The starting design is an antibody Fv modelled against a helix-turn-helix domain from Pseudomonadota. Its heavy-chain loops spread across the target's helices and strands, with the third light-chain loop alongside. All structures and binding outcomes here come from prediction, and none has been measured.

Target: MNTIQASKLFESLSSPIRLAIFQQLTAAGSTGMIAGDLAKQLNLAPNNVSFHLKSLLHSGLVRVVQEGRHMRYFAELDLMMALTHFLTQNCCSQTGESCQ

Starting design: VH: QVQLVQSGAEVKKPGSSVKVSCKASGGGFGSYTFSWVRQAPGQGLEWMGWIYAGVDYTNYAQKFQGRVIITADESSNTAYMELNSLKSEDTAVYYCAKVNSSLEKEKGKPVLVEKMIWGQGTMVTVSS VL: DIVLTQTPLSLPVSLGDQASISCRSSQSLLYSDGYTYLHWYLQKPGQSPKLLIYKVSKRDSGVPDRFSGSGSGTDFTLKISRVEAEDLGVYFCSQFKFFYSQTFGAGTKLELK

Folding the sequences together gives this model.
């Protein structure tokens, strides 16, 4: 991962609403959540949640699959872990301790 | 449901480059991940790398690091693989593949399932 | 790097025989989510690989029940209970988890005696 790739992920997470959505999806794990449940949980309008989900989908931080009449959303944890590793990979190199 | 169509066969000279395209059509919102795999005549499958197109995040197999460039155009849902400094041993069928996501029920719960959808392959021949 | 070792590399059979193909991984394919990401493909001449079995034992849509997958950790097996003519070709095991590298076994050619 390089700075350009990381910057795109941070741009997608730069909203308090998108951070809150991502945290809800992280907590849901492999079961995921539908947009209506996200809207209820966050006390937001459904169209507002759907708008922010599009940004998260575009960045790849969120996956989506059709479930009948609903769309079910999932957090992409491996991409988030890659971003976290990018941020911390050299933070302790000056002290001789690992930031692992 | 999702279909991958690759560009046509190519004949190249040693030392040149090739760029193969892979256009995805059909399917819903899902992964923007494209993987490239090659197969030399009479040999097995060899992974080259993949791209997560949304953020242009790439992961290359060590063997191809420095020679392969994988890119994507999100607006056309098309991935590209460019292989530089071609040698005769690069003669192979080059496959693209896309991750396709679906839901299956396990014990009554929806579970995300990810499967690879393969393109038809592109023959690249490198000859003097 | 994960290495997948298939045995045998060639498996001559008669139609109606049971066939068994082994795949061994250099390290465990069990992830922290409790799933094992080992898959099986069949490739016929001039065709791209076709998925048969995903996540060790799950048959892809349209795959006959004469195909079964088993195993855990590092040792995996594909079995065909009664080989039919349409089953002939090259079988590959593969490890694949999103964001990780892919690896393929060298292949096992299922062919008539």
């Amino acid at each position: 991962m390089n700075t350009i790739q990381a910057s795109k992920l941070f741009e997608s997470l730069s909203s308090p609403i998108r951070l809150a959505i991502f945290q809800q999806l992280t907590a849901a794990g492999s079961t995921g959540m539908i947009a209506g449940d996200l809207a209820k949980q966050l006390n937001l309008a459904p169209n507002n949640v759907s708008f922010h989900l599009k940004s998260l989908l575009h960045s790849g931080l969120v996956r989506v699959v059709q479930e009948g009449r609903h769309m079910r959303y999932f957090a992409e944890l491996d991409l988030m872990m890659a971003l976290t590793h990018f941020l911390t990979q050299n933070c302790c190199s000056q002290t001789g301790e690992s930031c692992q | 449901q999702v279909q991958l169509v690759q560009s046509g066969a190519e004949v190249k000279k040693p030392g040149s480059s090739v760029k193969v395209s892979c256009k995805a059509s059909g399917g819903g919102f899902g992964s923007y991940t494209f993987s490239w795999v090659r197969q030399a005549p009479g040999q097995g499958l060899e992974w080259m790398g993949w791209i997560y197109a949304g953020v242009d995040y790439t992961n290359y197999a060590q063997k191809f690091q420095g020679r392969v460039i994988i890119t994507a155009d999100e607006s056309s849902n098309t991935a590209y693989m460019e292989l530089n400094s071609l040698k005769s041993e690069d003669t192979a069928v080059y496959y693209c593949a896309k991750v396709n996501s679906s839901l299956e029920k396990e014990k009554g719960k929806p579970v995300l399932v990810e499967k690879m959808i393969w393109g038809q392959g592109t023959m690249v021949t490198v000859s003097s | 790097d994960i290495v997948l070792t298939q045995t045998p590399l060639s498996l001559p059979v008669s139609l109606g025989d049971q066939a068994s193909i082994s795949c061994r991984s250099s390290q465990s394919l069990l992830y922290s989510d409790g799933y094992t990401y080992l898959h099986w493909y069949l490739q016929k001449p001039g065709q791209s690989p076709k998925l048969l079995i995903y996540k060790v034992s799950k048959r892809d849509s349209g795959v006959p029940d004469r195909f079964s997958g088993s195993g855990s950790g590092t040792d995996f097996t594909l079995k065909i209970s009664r080989v039919e003519a349409e089953d002939l070709g090259v079988y590959f095991c593969s490890q694949f988890k999103f964001f990780y590298s892919q690896t393929f076994g060298a292949g096992t050619k299922l062919e008539l005696k």

Binder residues carry H: or L: for the heavy or light chain, and target residues have no prefix. Numbering is sequential along each chain and follows no antibody scheme.

In CDR-H1, H:F29 rests on V64 and M71. In CDR-H2, H:Y52 hydrogen-bonds to the G60 backbone while its neighbours meet the target's N-terminal region. CDR-H3 covers the strands, with H:L103 and H:L112 against F74 and H:E114 salt-bridged to R63. In CDR-L3, L:K97 pairs with D78, and L:F99 lies across E76, D78 and L79. Each trial modifies the best design so far, called the reference, and is compared with it.

Trial 1 combines H:Y52→V and L:Y100→D. The heavy-chain tyrosine lies against G60 and L79 besides making its hydrogen bond, and the light-chain one grazes D78. Predicted binding is about the same, and the reference stays. The valine only brushes G60, and the aspartate puts a negative charge near D78. Both changes look unfavorable, so the contacts do not explain the tolerance.

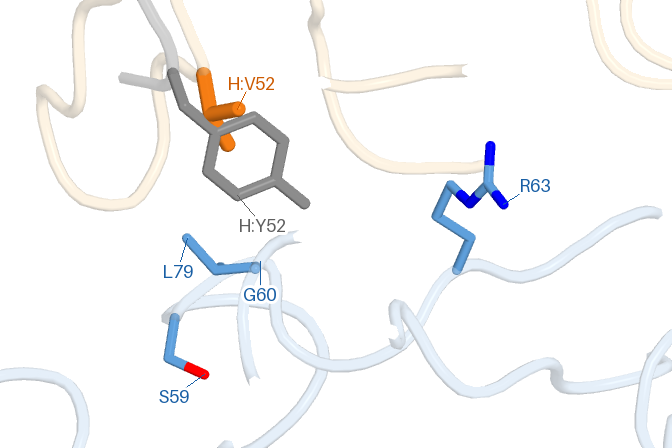
H:Y52→V beside S59, G60, R63 and L79, with the old side chain gray, the new one orange and the target's residues blue. Here and below, any dashes link polar atoms that lie close in one sampled model; some don't hold up in repeat predictions, and the text doesn't count them.

Trial 2 makes H:Y32→R in CDR-H1, where the tyrosine hardly reaches L57. Predicted binding is far stronger, and this design becomes the reference. The arginine hydrogen-bonds to the backbone of the helical residues L57 and H58. Its long side chain and charged hydrogen-bond donors probably suit the carbonyls there, outweighing the contacts that H:V55 loses with K8 and S59, and H:Y57 with Q5.

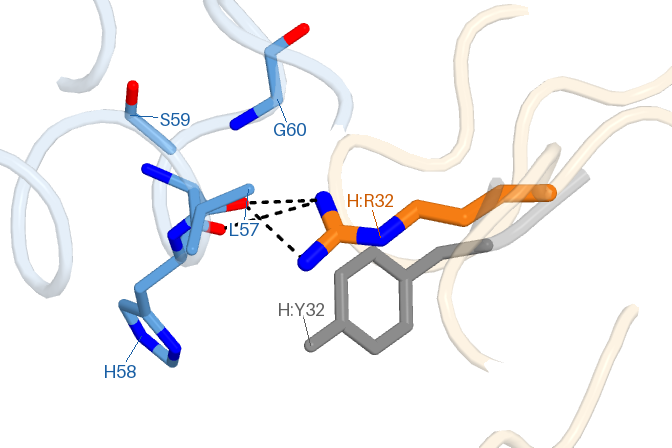
H:Y32→R beside L57, H58, S59 and G60.

Trial 3 tests H:Y52→S. In the new reference, this tyrosine contacts G60, E76 and L79, hydrogen-bonding to E76 and the G60 backbone. The replacement is predicted to impair binding and is dropped. Serine makes no lasting target contact and is probably too short. Valine's earlier tolerance may reflect its greater hydrophobicity or its different sequence background.

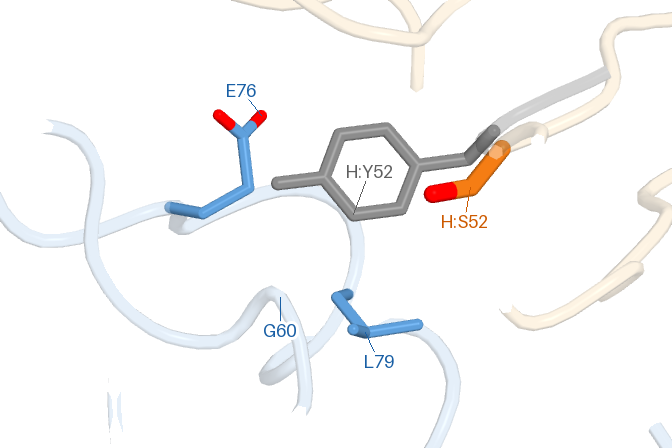
H:Y52→S with G60, E76 and L79.

Trial 4 introduces H:L112→M in CDR-H3, where leucine sits on F74 and shares a backbone hydrogen bond with S30. The variant scores below the reference, so leucine stays. Methionine touches R63, V65 and F74, and H:Y57 regains Q5, but the S30 bond and the bond from H:Y52 to E76 disappear. The wider contact of a flexible side chain apparently fails to repay those losses.

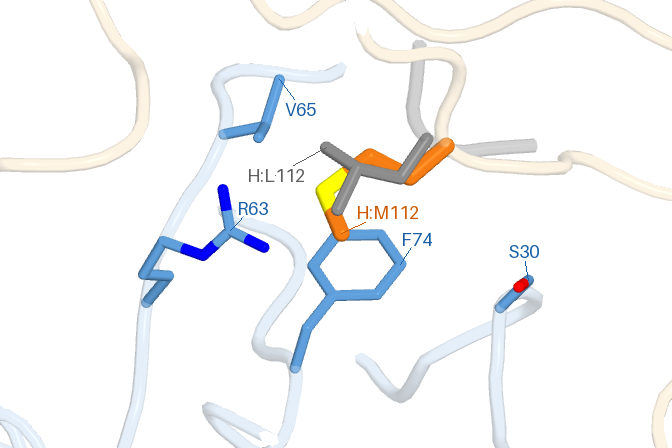
H:L112→M among S30, R63, V65 and F74.

Trial 5 makes H:R32→K, exchanging the arginine bonded to the L57 and H58 backbone for another cation. The modelled interaction gets weaker, and arginine is retained. Lysine finds no stable partner, while H:Y52 rests less closely on E76 and L:F98 settles against it. Positive charge alone seems insufficient here, and arginine's reach and bonding geometry probably matter.

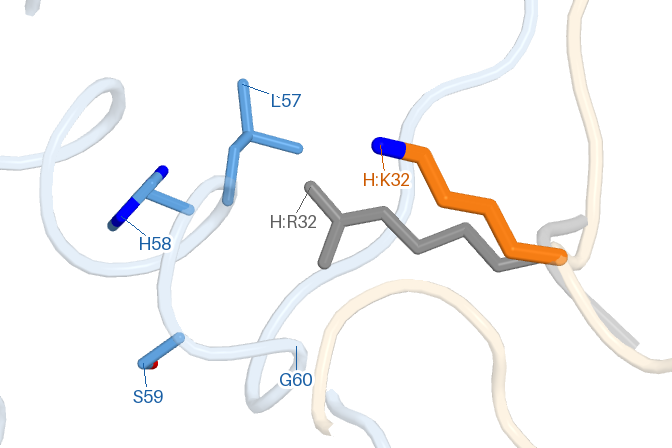
H:R32→K near the target stretch from L57 to G60.

Trial 6 pairs H:S31→G with H:E114→D. The serine skims R63, and the glutamate forms a salt bridge with it. Together the replacements are predicted to improve binding, and both are carried forward. Glycine has no persistent contact, aspartate preserves the bridge, and H:R32 loses its bond to H58. A shorter acid may hold R63 with less side-chain motion, or glycine may relax CDR-H1, but the two effects cannot be separated.

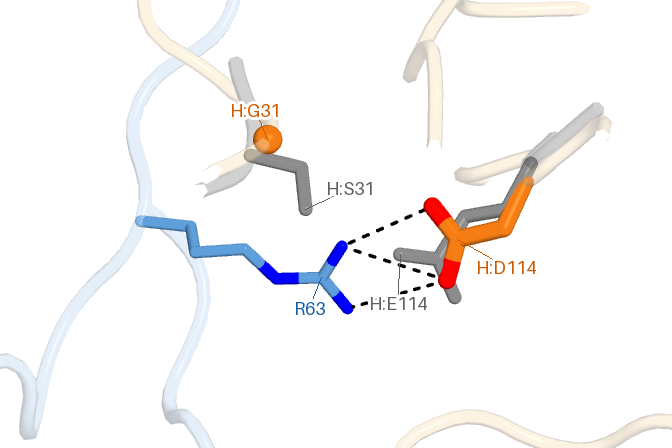
H:E114→D and H:S31→G around R63.

Trial 7 combines H:R32→K with H:L103→V. The arginine bonds to the L57 backbone, and the leucine occupies a strand surface formed by V65, E67, R72 and F74. The pair scores level with the reference and is not adopted. Lysine only brushes L57, H58 and G60, while valine keeps the leucine's partners. Given lysine's earlier cost, the replacements may be offsetting each other.

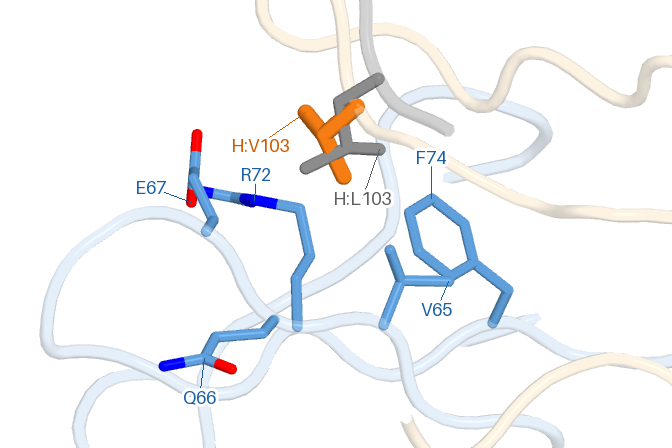
H:L103→V against V65, Q66, E67, R72 and F74.

Trial 8 makes H:L103→V alone, on that same strand surface. Predicted binding is stronger, and valine enters the reference. It touches the same residues as leucine, while the H:V55 backbone gains a hydrogen bond to Q5. The compact, β-branched side chain may fit with less strain, though the local contacts show no clear cause. The result supports the idea that lysine masks valine's benefit in trial 7.

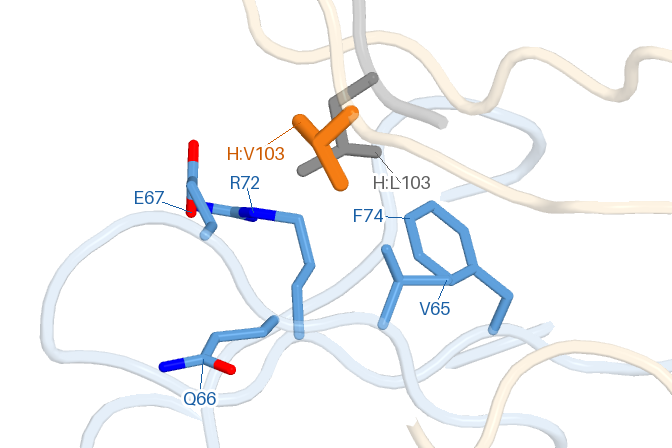
H:L103→V as a single replacement, with V65, Q66, E67, R72 and F74.

Trial 9 tests H:K105→R, at a CDR-H3 lysine in marginal contact with E67. The modelled interaction is essentially unchanged, and lysine remains. Arginine forms a salt bridge with E67 but also approaches the positive R72, so attraction and repulsion plausibly cancel.

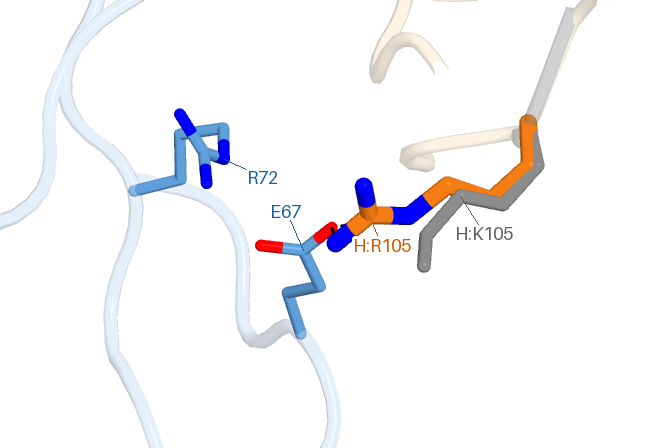
H:K105→R near E67 and R72.

Trial 10 introduces H:S101→F, where the serine hydrogen-bonds to R63. Predicted binding is far weaker, and the replacement is discarded. Phenylalanine leans on R63 without that bond, and both the H:D114 salt bridge to R63 and the H:P110 backbone bond to T31 vanish. The ring probably crowds the polar network around R63 and displaces CDR-H3.

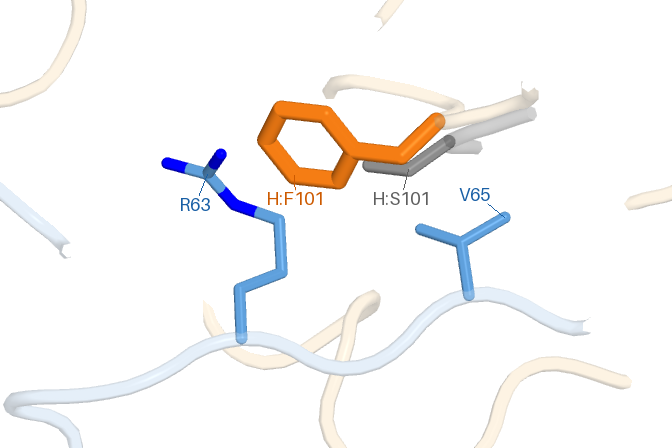
H:S101→F beside R63 and V65.

Trial 11 makes L:F98→Y, at a CDR-L3 ring that now rests against R63. The variant scores about even with the reference, which stands. Tyrosine keeps the contact and adds a hydrogen bond to R63. That bond may only repay the cost of taking the hydroxyl out of water.

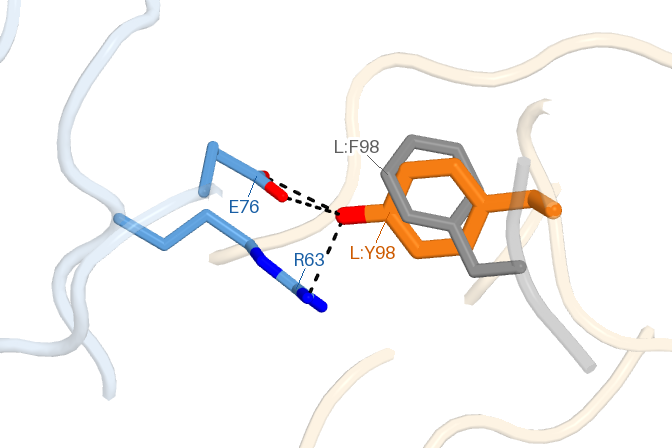
L:F98→Y with R63 and E76.

Trial 12 joins H:F29→W and H:P110→R. The phenylalanine lies on V64 and M71, and the proline meets T31 and R72, bonding to T31 through its backbone. The pair is predicted to impair binding and is set aside. Tryptophan trades M71 for L57. Arginine keeps the T31 bond and forms a salt bridge with E67, but lies against the like-charged R72. Ring bulk, repulsion or the loss of proline's rigidity could each be responsible.

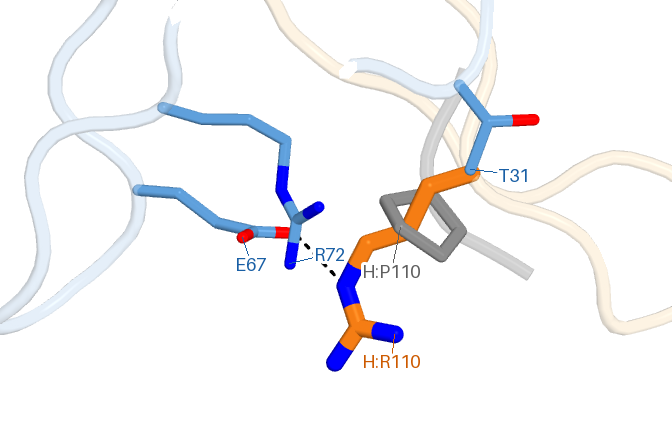
H:P110→R among T31, E67 and R72.

Trial 13 combines H:S101→F with H:L112→I. The serine bonds to R63, while the leucine contacts F74 and the S30 backbone. The design scores far below the reference, and neither replacement is kept. No reliable binding arrangement emerges, so new contacts cannot be described. Phenylalanine's effect in trial 10 could account for the result, leaving isoleucine's part unknown.

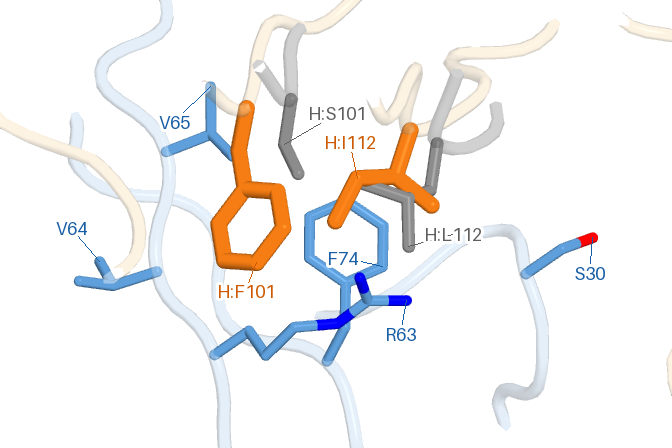
H:L112→I and H:S101→F with S30, R63, V64, V65 and F74.

Trial 14 makes H:F29→Y and L:F98→P, replacing one ring on V64 and M71 and another on R63. The modelled interaction gets stronger, and both replacements join the reference. Tyrosine lies against L57 and V64 and forms a backbone-to-backbone hydrogen bond with V64. The neighbouring H:G30 backbone also bonds to R63 and the V64 backbone. Proline scarcely touches D78, while L:F99 gains contact with E76 and H:Y52 loses its bond to it. Backbone pairing along the target strand is a plausible source of the gain, though neither replacement can be credited alone.

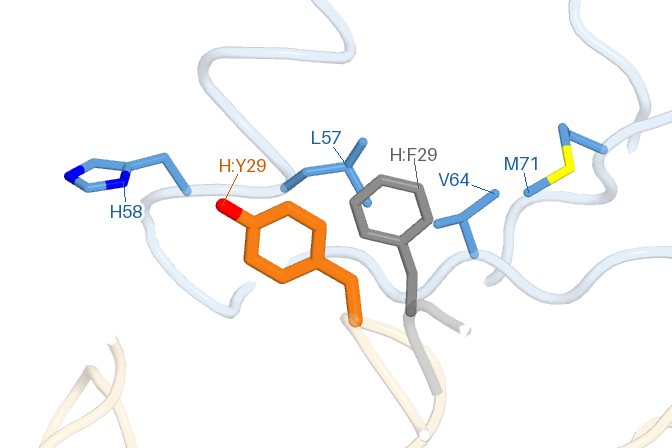
H:F29→Y beside L57, H58, V64 and M71.

Trial 15 tests H:Y29→F with H:R32→Y, returning both positions to their starting residues. The tyrosine contacts L57 and pairs with V64, and the arginine bonds to the L57 backbone. Predicted binding is weaker, so the reference is unchanged. Phenylalanine settles on V64 and M71, and the new tyrosine makes no sustained contact. The backbone bonds of H:Y29 and H:G30 are lost, and H:Y52 no longer rests on E76. Since L:P98 is still present, the strand pairing seems to depend on the CDR-H1 residues.

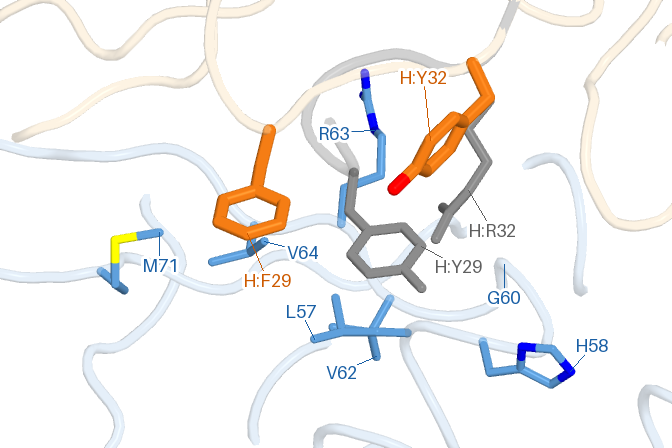
H:Y29→F and H:R32→Y with L57, H58, G60, V62, R63, V64 and M71.

The best design overall comes from trial 14 and carries H:F29→Y, H:S31→G, H:Y32→R, H:L103→V, H:E114→D and L:F98→P. Its interface is modelled with confidence, and its predicted binding is far stronger than that of the starting design.

Final design: VH: QVQLVQSGAEVKKPGSSVKVSCKASGGGYGGRTFSWVRQAPGQGLEWMGWIYAGVDYTNYAQKFQGRVIITADESSNTAYMELNSLKSEDTAVYYCAKVNSSVEKEKGKPVLVDKMIWGQGTMVTVSS VL: DIVLTQTPLSLPVSLGDQASISCRSSQSLLYSDGYTYLHWYLQKPGQSPKLLIYKVSKRDSGVPDRFSGSGSGTDFTLKISRVEAEDLGVYFCSQFKPFYSQTFGAGTKLELK

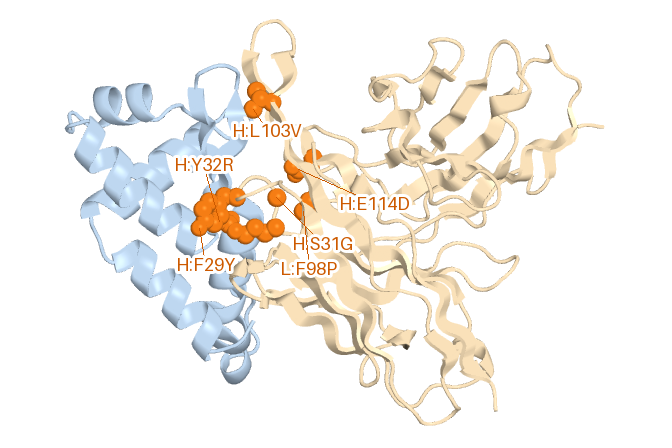
The final complex, with the target pale blue, the binder pale orange and the side chains that differ from the start as orange spheres.

Against this target, the predictions favor a CDR-H1 that engages the backbone. Arginine at H:32, bonded to L57, is the best-supported choice, and tyrosine at H:29 accompanies pairing with V64. Around R63 they favor a small polar residue at H:101 and an acid at H:114. On the strand face they prefer compact valine at H:103 and leucine over methionine at H:112. Glycine at H:31, aspartate at H:114, tyrosine at H:29 and proline at L:98 are supported only through paired replacements. The rest of the modelled interface includes H:Y52 on G60 and L79, H:P110 on T31, and L:K97, L:F99 and L:Y100 around D78.

The predictions argue against a bulky ring at H:101, lysine or tyrosine at H:32, and serine at H:52. They show no benefit from arginines that reach E67, probably because R72 lies so close. They favor preserving backbone hydrogen bonds and the polar network around R63 over simply adding side-chain contacts.